Client: The target is a dATP/dGTP diphosphohydrolase N-terminal domain-containing protein from Pseudomonadota: MDRDAWQPIETRLRWGGKYDDVLIPFVSMMEAELHANSGKGDRPGWLAMDVKTALLEIYYHLAKLQKAAKNGDAEGVAEYSADVANMSMMLADICNVLPALQGDDNG

The starting minibinder is: SLDELKELIEKIAKYLPPKQARVARKVVKVIASMKEDEGEDGDEYIKIFILIFLELIQELIKDLHYDLGMDEEDVEELMEMYDEIVEDLQ

Consultant: Every structure and outcome here is a computed prediction rather than a measurement.

Client: The first candidate is Y45S, in the binder's third helix, where Tyr45 has no steady target contact. Tell me whether it binds better or worse than the starting design.

Consultant: Better, by prediction. Ser45 hydrogen-bonds to the target's Gln66, perhaps because a small residue lets this part of the helix approach the polar side chain. This candidate becomes the parent, the best design so far, on which further substitutions are made.

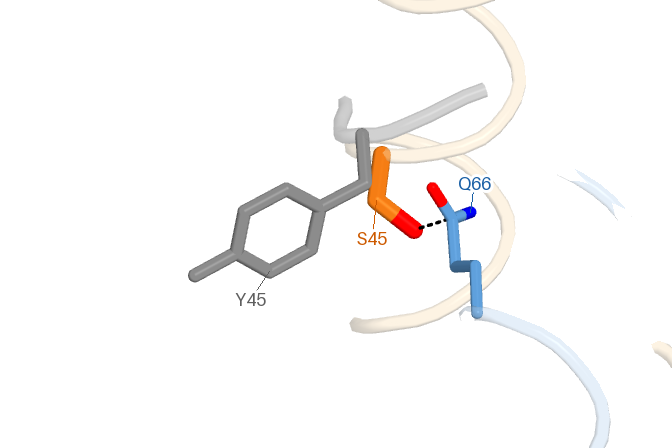
Y45S beside target Gln66, with the old side chain gray, the new one orange and the target's residues blue. Throughout, dashed lines are the polar contacts of just the one model drawn; the text counts only contacts that most of the models share.

Client: Next come V27T and I46L. Val27, in the binder's second helix, rests against target Tyr60, while Ile46, in the third, grazes target Gln66. Where does this candidate land relative to the parent?

Consultant: Far above it in the prediction, so both substitutions are carried forward. Thr27 and Leu46 keep much the same contacts, and binder Gln20 loses a hydrogen bond to target Asp50. The contacts don't explain the gain, and neither substitution can take the credit alone.

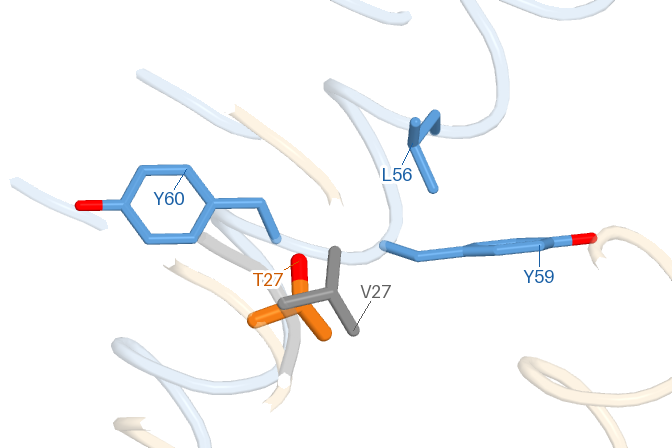
V27T with target Leu56, Tyr59 and Tyr60.

Client: In the third helix, binder Leu60 lies against target Lys52 and Leu56, and binder Asp63 forms a salt bridge with that lysine. Should L60F with D63S be considered a downgrade?

Consultant: Yes, a large predicted downgrade. Phe60 touches the same residues, while Ser63 replaces the salt bridge with a hydrogen bond. Binder Gln20 also loses contact with target Leu56. The bulkier ring, the missing charge or both may be responsible.

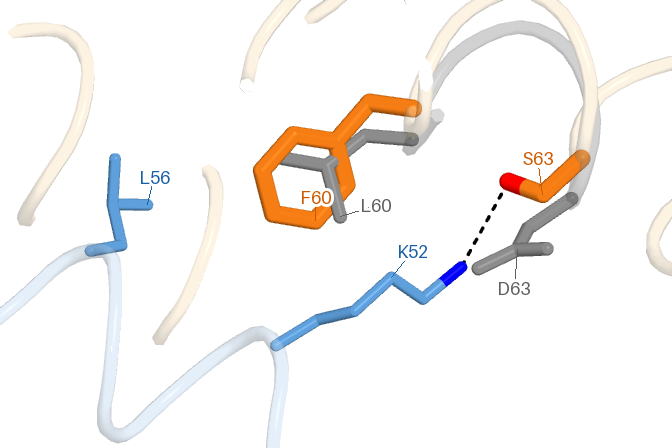
L60F and D63S with target Lys52 and Leu56.

Client: Met34, in the binder's second helix, leans on target Gln66 and Lys67. Does M34Q leave binding better or worse?

Consultant: Neither; predicted binding is about equal, and the parent stays. Gln34 keeps only the Lys67 contact. Binder Ser45 switches its hydrogen bond from target Gln66 to Lys70, and binder Lys19 reaches target Glu57. Glutamine, long and flexible like methionine, may suit these polar neighbours comparably.

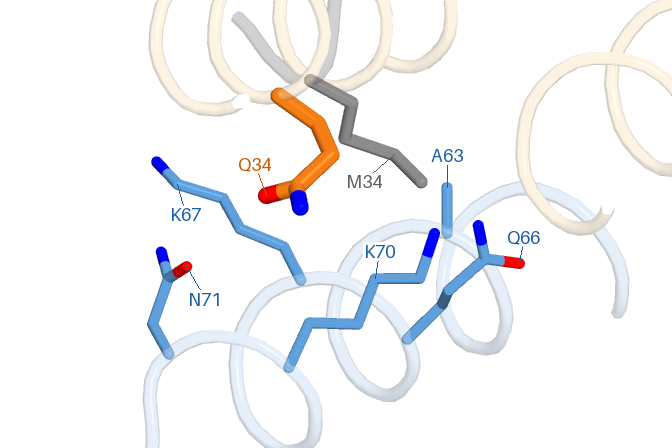
M34Q among target Ala63, Gln66, Lys67, Lys70 and Asn71.

Client: In the third helix, binder Phe49 sits against target Tyr59, Leu62 and Ala63, and binder Glu59 just brushes target Lys52. Where does F49W with E59Y land?

Consultant: Far below the parent, as modelled. Trp49 touches target Leu62, Ala63 and Gln66 but leaves Tyr59, and the binder's new tyrosine meets Lys52. Binder Gln20 regains its bond to Asp50, but the binder loses the Asp43 salt bridge to target Lys70, the Ser45 bond to Gln66 and the Leu56 contact with Lys52. The larger rings may shift how the helix sits.

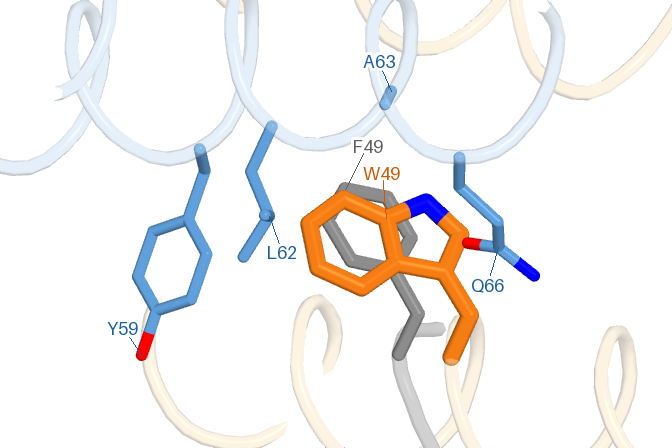
F49W with target Tyr59, Leu62, Ala63 and Gln66.

Client: M34S with D63N replaces the methionine lying on target Gln66 and Lys67 and the aspartate paired with target Lys52. Is that a downgrade?

Consultant: Yes, it is predicted to be. Ser34 hardly reaches Lys67, Asn63 hardly reaches Lys52, and binder Leu56 loses touch with Lys52. Shortening one side chain and neutralizing the other plausibly loosens both ends of the interface, though their effects can't be separated.

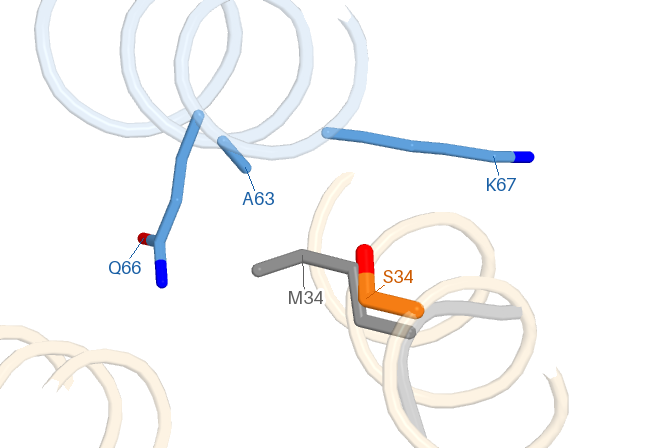
M34S with target Ala63, Gln66 and Lys67.

Client: Take M34L alone, at that same spot against target Gln66 and Lys67. Is binding better or worse than the parent's?

Consultant: Worse, the prediction says. Leu34 keeps both contacts, but Asp43, in a binder loop, loses its salt bridge to target Lys70. Leucine's shape may alter the local fit, which suggests that hydrophobicity alone is not enough here.

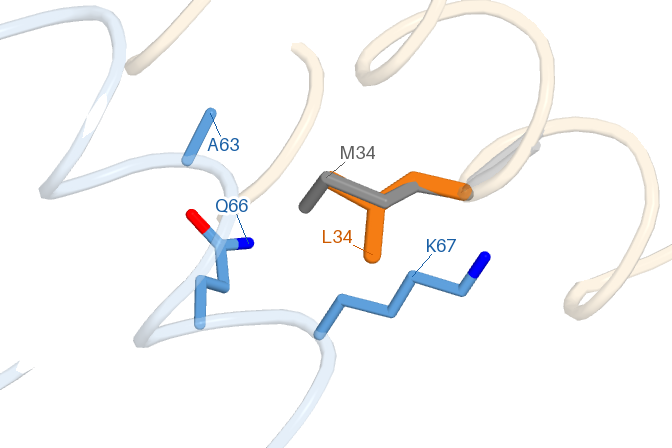
M34L with target Ala63, Gln66 and Lys67.

Client: The binder's Leu56, in the third helix, nestles among target Lys52, Leu55, Leu56 and Tyr59. Where does L56S fall relative to the parent?

Consultant: Far below it in predicted binding. Ser56 touches only Tyr59. A small polar side chain probably cannot cover the hydrophobic patch formed by the target's leucines.

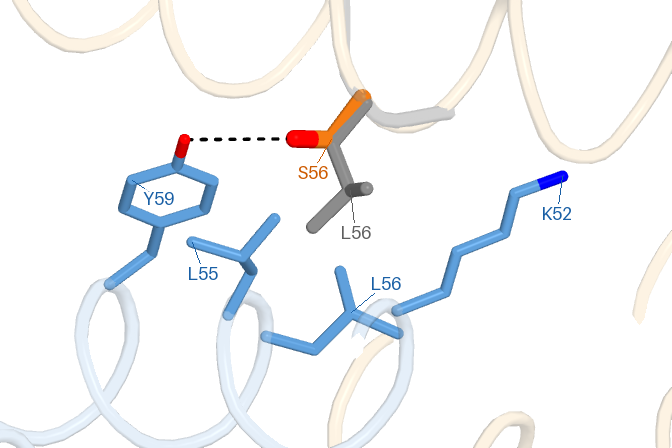
L56S with target Lys52, Leu55, Leu56 and Tyr59.

Client: L60R replaces the binder leucine resting on target Lys52 and Leu56. Should we count it as a downgrade?

Consultant: Yes, a steep one in the model. Arg60 still touches Lys52, but brings positive charge beside it and no longer contacts target Leu56. Binder Asp43, Ser45 and Leu56 also lose their respective contacts with target Lys70, Gln66 and Lys52. Repulsion and lost hydrophobic contact are the likely causes.

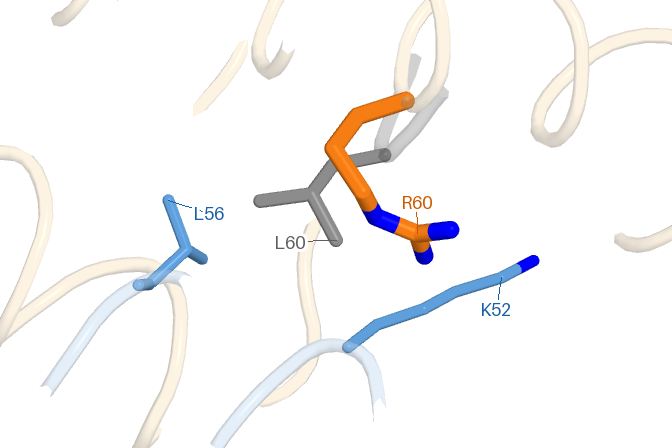
L60R with target Lys52 and Leu56.

Client: Binder Thr27 lies on target Tyr60, and Met34 on target Gln66 and Lys67. Tell me whether T27W with M34Y binds better or worse.

Consultant: Far worse, by prediction. The binder has no reliable placement on the target, so its new contacts can't be described. Large aromatic rings may crowd the second helix's binding face, but neither is tested alone.

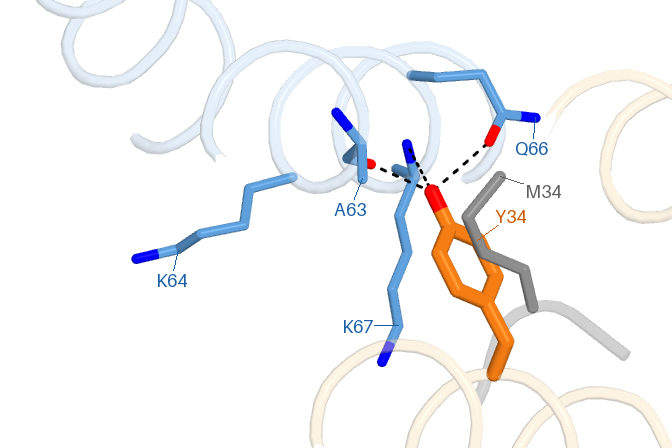
M34Y with target Ala63, Lys64, Gln66 and Lys67.

Client: Early in the second helix, binder Lys19 touches target Thr53, while Gln20 hydrogen-bonds to that threonine and lies against it and target Leu56. Where does K19R with Q20L land?

Consultant: It is computed to fall far below the parent, with the binding arrangement left uncertain. Leucine's side chain cannot form glutamine's hydrogen bond, which might matter, although the arginine could also contribute.

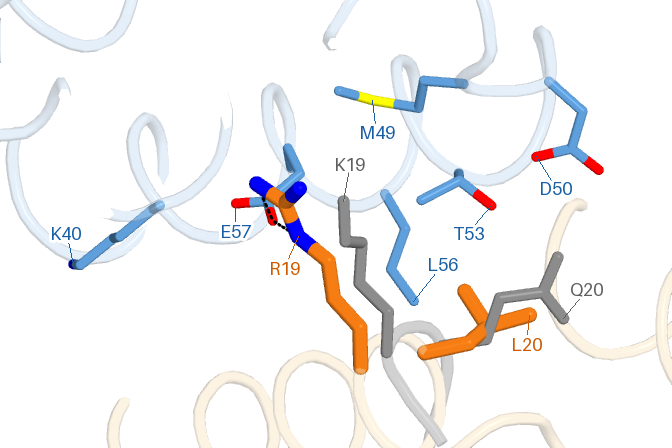
K19R and Q20L with target residues including Asp50, Thr53, Leu56 and Glu57.

Client: Q20R changes that same glutamine at target Thr53 and Leu56, and comes with A24P, at a second-helix alanine with no steady target contact. Is this candidate a downgrade?

Consultant: Yes, a large predicted one, again with no dependable picture of the contacts. Proline lacks the backbone hydrogen that a helix uses for bonding and may distort it, and arginine may fit poorly beside Thr53.

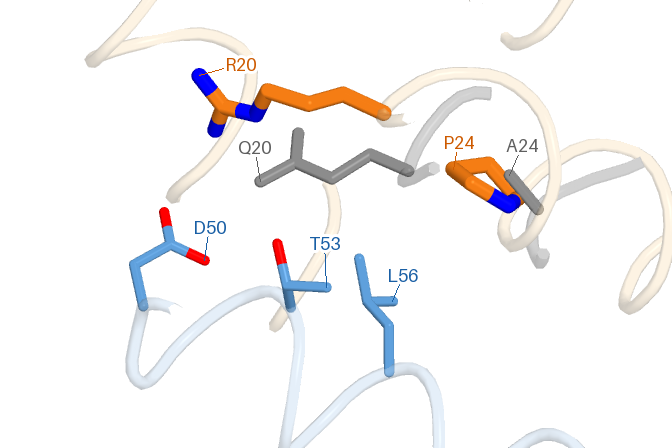
Q20R and A24P with target Asp50, Thr53 and Leu56.

Client: Binder Ile52, in the third helix, rests on target Tyr59. Does I52S leave binding better or worse?

Consultant: Better, as predicted by the model, and this becomes the parent. Ser52 stays against Tyr59 and adds hydrogen bonding to it, including through the backbone. Binder Phe53 now touches that tyrosine too. Serine probably offers a polar partner while leaving room for the neighbouring ring.

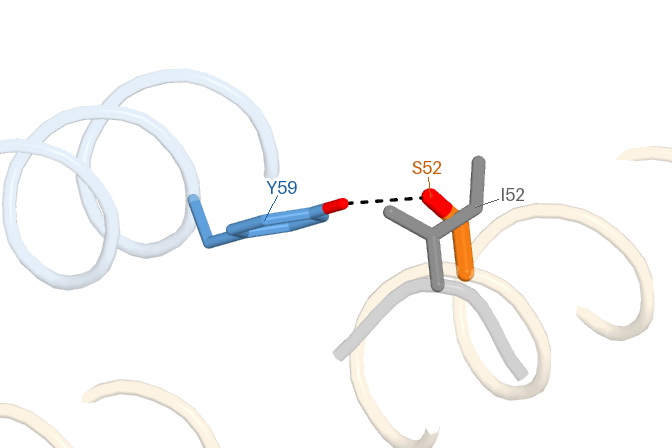
I52S with target Tyr59.

Client: Binder Met34 still contacts target Gln66 and Lys67, and Leu60 contacts target Lys52 and Leu56. Where does M34I with L60V land against the new parent?

Consultant: On par in the prediction, so neither is kept. Ile34 holds both contacts, while Val60 reaches only Lys52. Binder Ser33 settles against target Lys67, Ser45 bonds to target Lys70, and Phe49 meets target Gln66. These gains may offset valine's shorter reach.

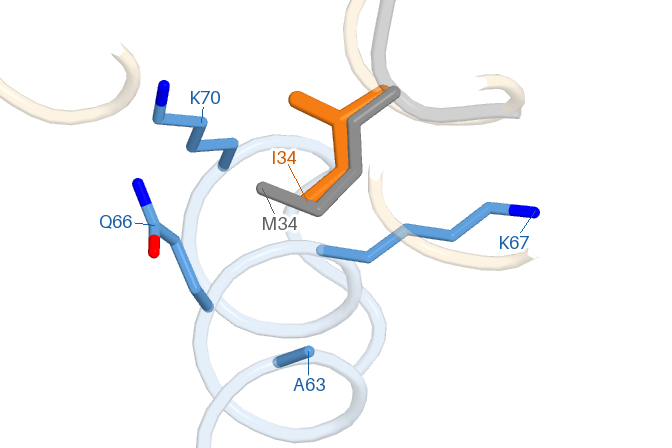
M34I with target Ala63, Gln66, Lys67 and Lys70.

Client: Now M34I, at target Gln66 and Lys67, is paired with A24V, where the binder's alanine makes no lasting contact. Should that be considered a downgrade?

Consultant: No, essentially a lateral move in the model, and the parent stays. Val24 reaches target Leu56, Ile34 keeps methionine's contacts, and the binder's Ser33 and Ser45 gains recur. Isoleucine seems tolerated in both pairings, but extra contacts need not improve predicted binding.

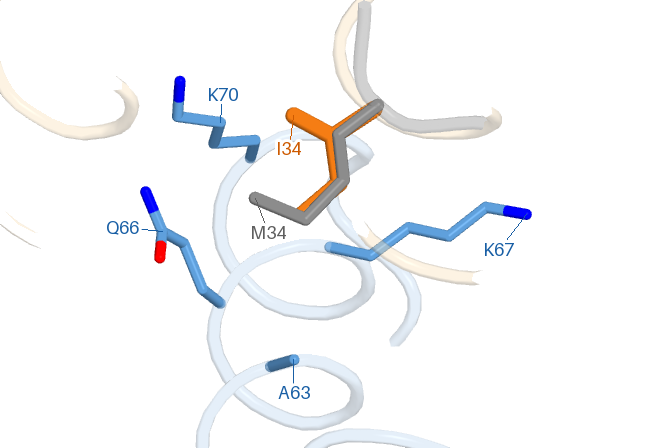
M34I, from the pairing with A24V, with target Ala63, Gln66, Lys67 and Lys70.

Client: In this parent, binder Leu56 sits against target Leu55, Leu56 and Tyr59. Tell me whether L56H binds better or worse.

Consultant: Predicted binding is far worse. His56 keeps those neighbours, touches target Lys52 and hydrogen-bonds to its backbone. Binder Met34 gains target Ala63, while Ser52 no longer sits snugly against target Tyr59. As with serine at position 56, a polar side chain seems ill suited to this hydrophobic patch, even with an added hydrogen bond.

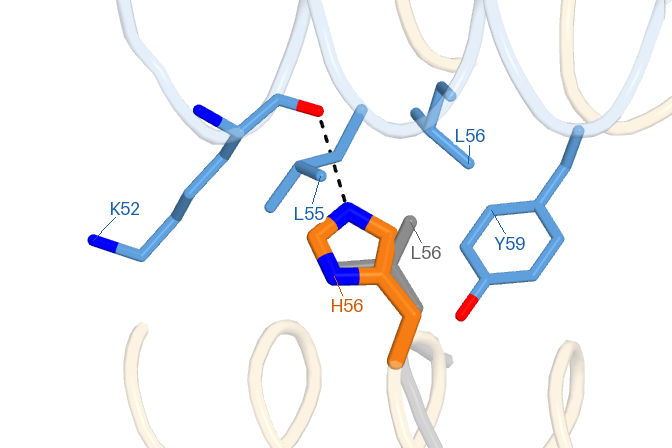
L56H with target Lys52, Leu55, Leu56 and Tyr59.

Client: Binder Val30, in the second helix, fits against target Tyr60, Ala63 and Lys64. Where does V30K land?

Consultant: Far below the parent, by prediction. Lys30 keeps Ala63 and Lys64 but loses Tyr60. Binder Gln20 gains a hydrogen bond to target Asp50, and Thr27 and Met34 reach target Tyr59 and Ala63, respectively. These apparently cannot compensate for placing a long, positive side chain in a close-fitting site near a target lysine.

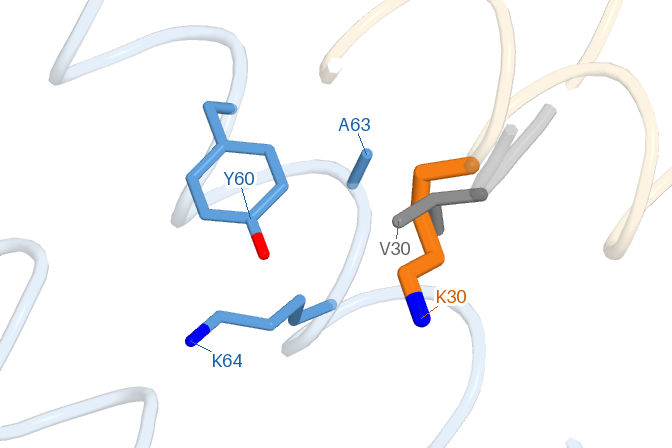
V30K with target Tyr60, Ala63 and Lys64.

Client: Which design comes out best overall?

Consultant: The one carrying V27T, Y45S, I46L and I52S. It is predicted to be far better than the start, with a confidently modelled interface. Its sequence is: SLDELKELIEKIAKYLPPKQARVARKTVKVIASMKEDEGEDGDESLKIFILSFLELIQELIKDLHYDLGMDEEDVEELMEMYDEIVEDLQ

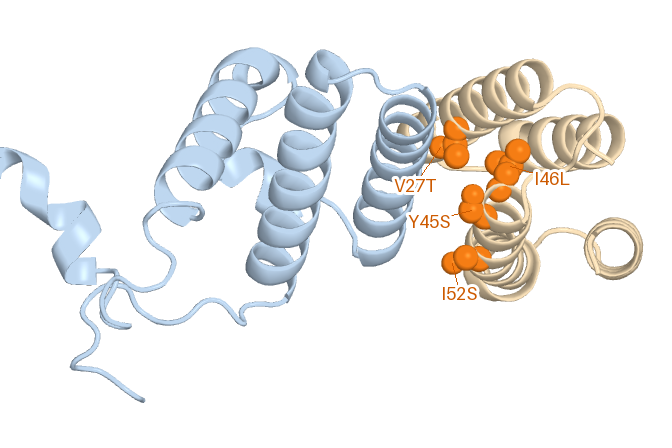
The whole final complex, with the target pale blue, the binder pale orange and the side chains that differ from the start as orange spheres.

Client: What does this target want from a binder?

Consultant: The predictions favor two helices presenting a hydrophobic centre with polar edges. In the centre, binder Leu56 covers target Leu55, Leu56 and Tyr59, with binder Leu60 alongside, and Val30 fits against target Tyr60, Ala63 and Lys64. Single substitutions support keeping all three nonpolar. Binder Phe49 and Phe53 add aromatic contact with target Tyr59.

They also favor serines at binder positions 45 and 52, hydrogen-bonding to target Gln66 and Tyr59. Ser45's bond involves the backbone in the final design, so its small size may matter more than its hydroxyl. Binder Thr27 and Leu46 are favored as a pair. Position 34 accepts methionine, glutamine and apparently isoleucine, while leucine fares worse.

At the edges, the best design pairs binder Glu38 and Asp43 with target Lys70, Asp63 with target Lys52, and Lys19 with target Glu57, while Gln20 hydrogen-bonds to target Thr53. None of these is tested in isolation.

The predictions argue against polar residues at binder position 56 and positive charge at 30 or 60. Less certainly, since these changes come in pairs, they discourage larger aromatic rings on the binding face, proline within the second helix, and replacing Gln20 or Asp63.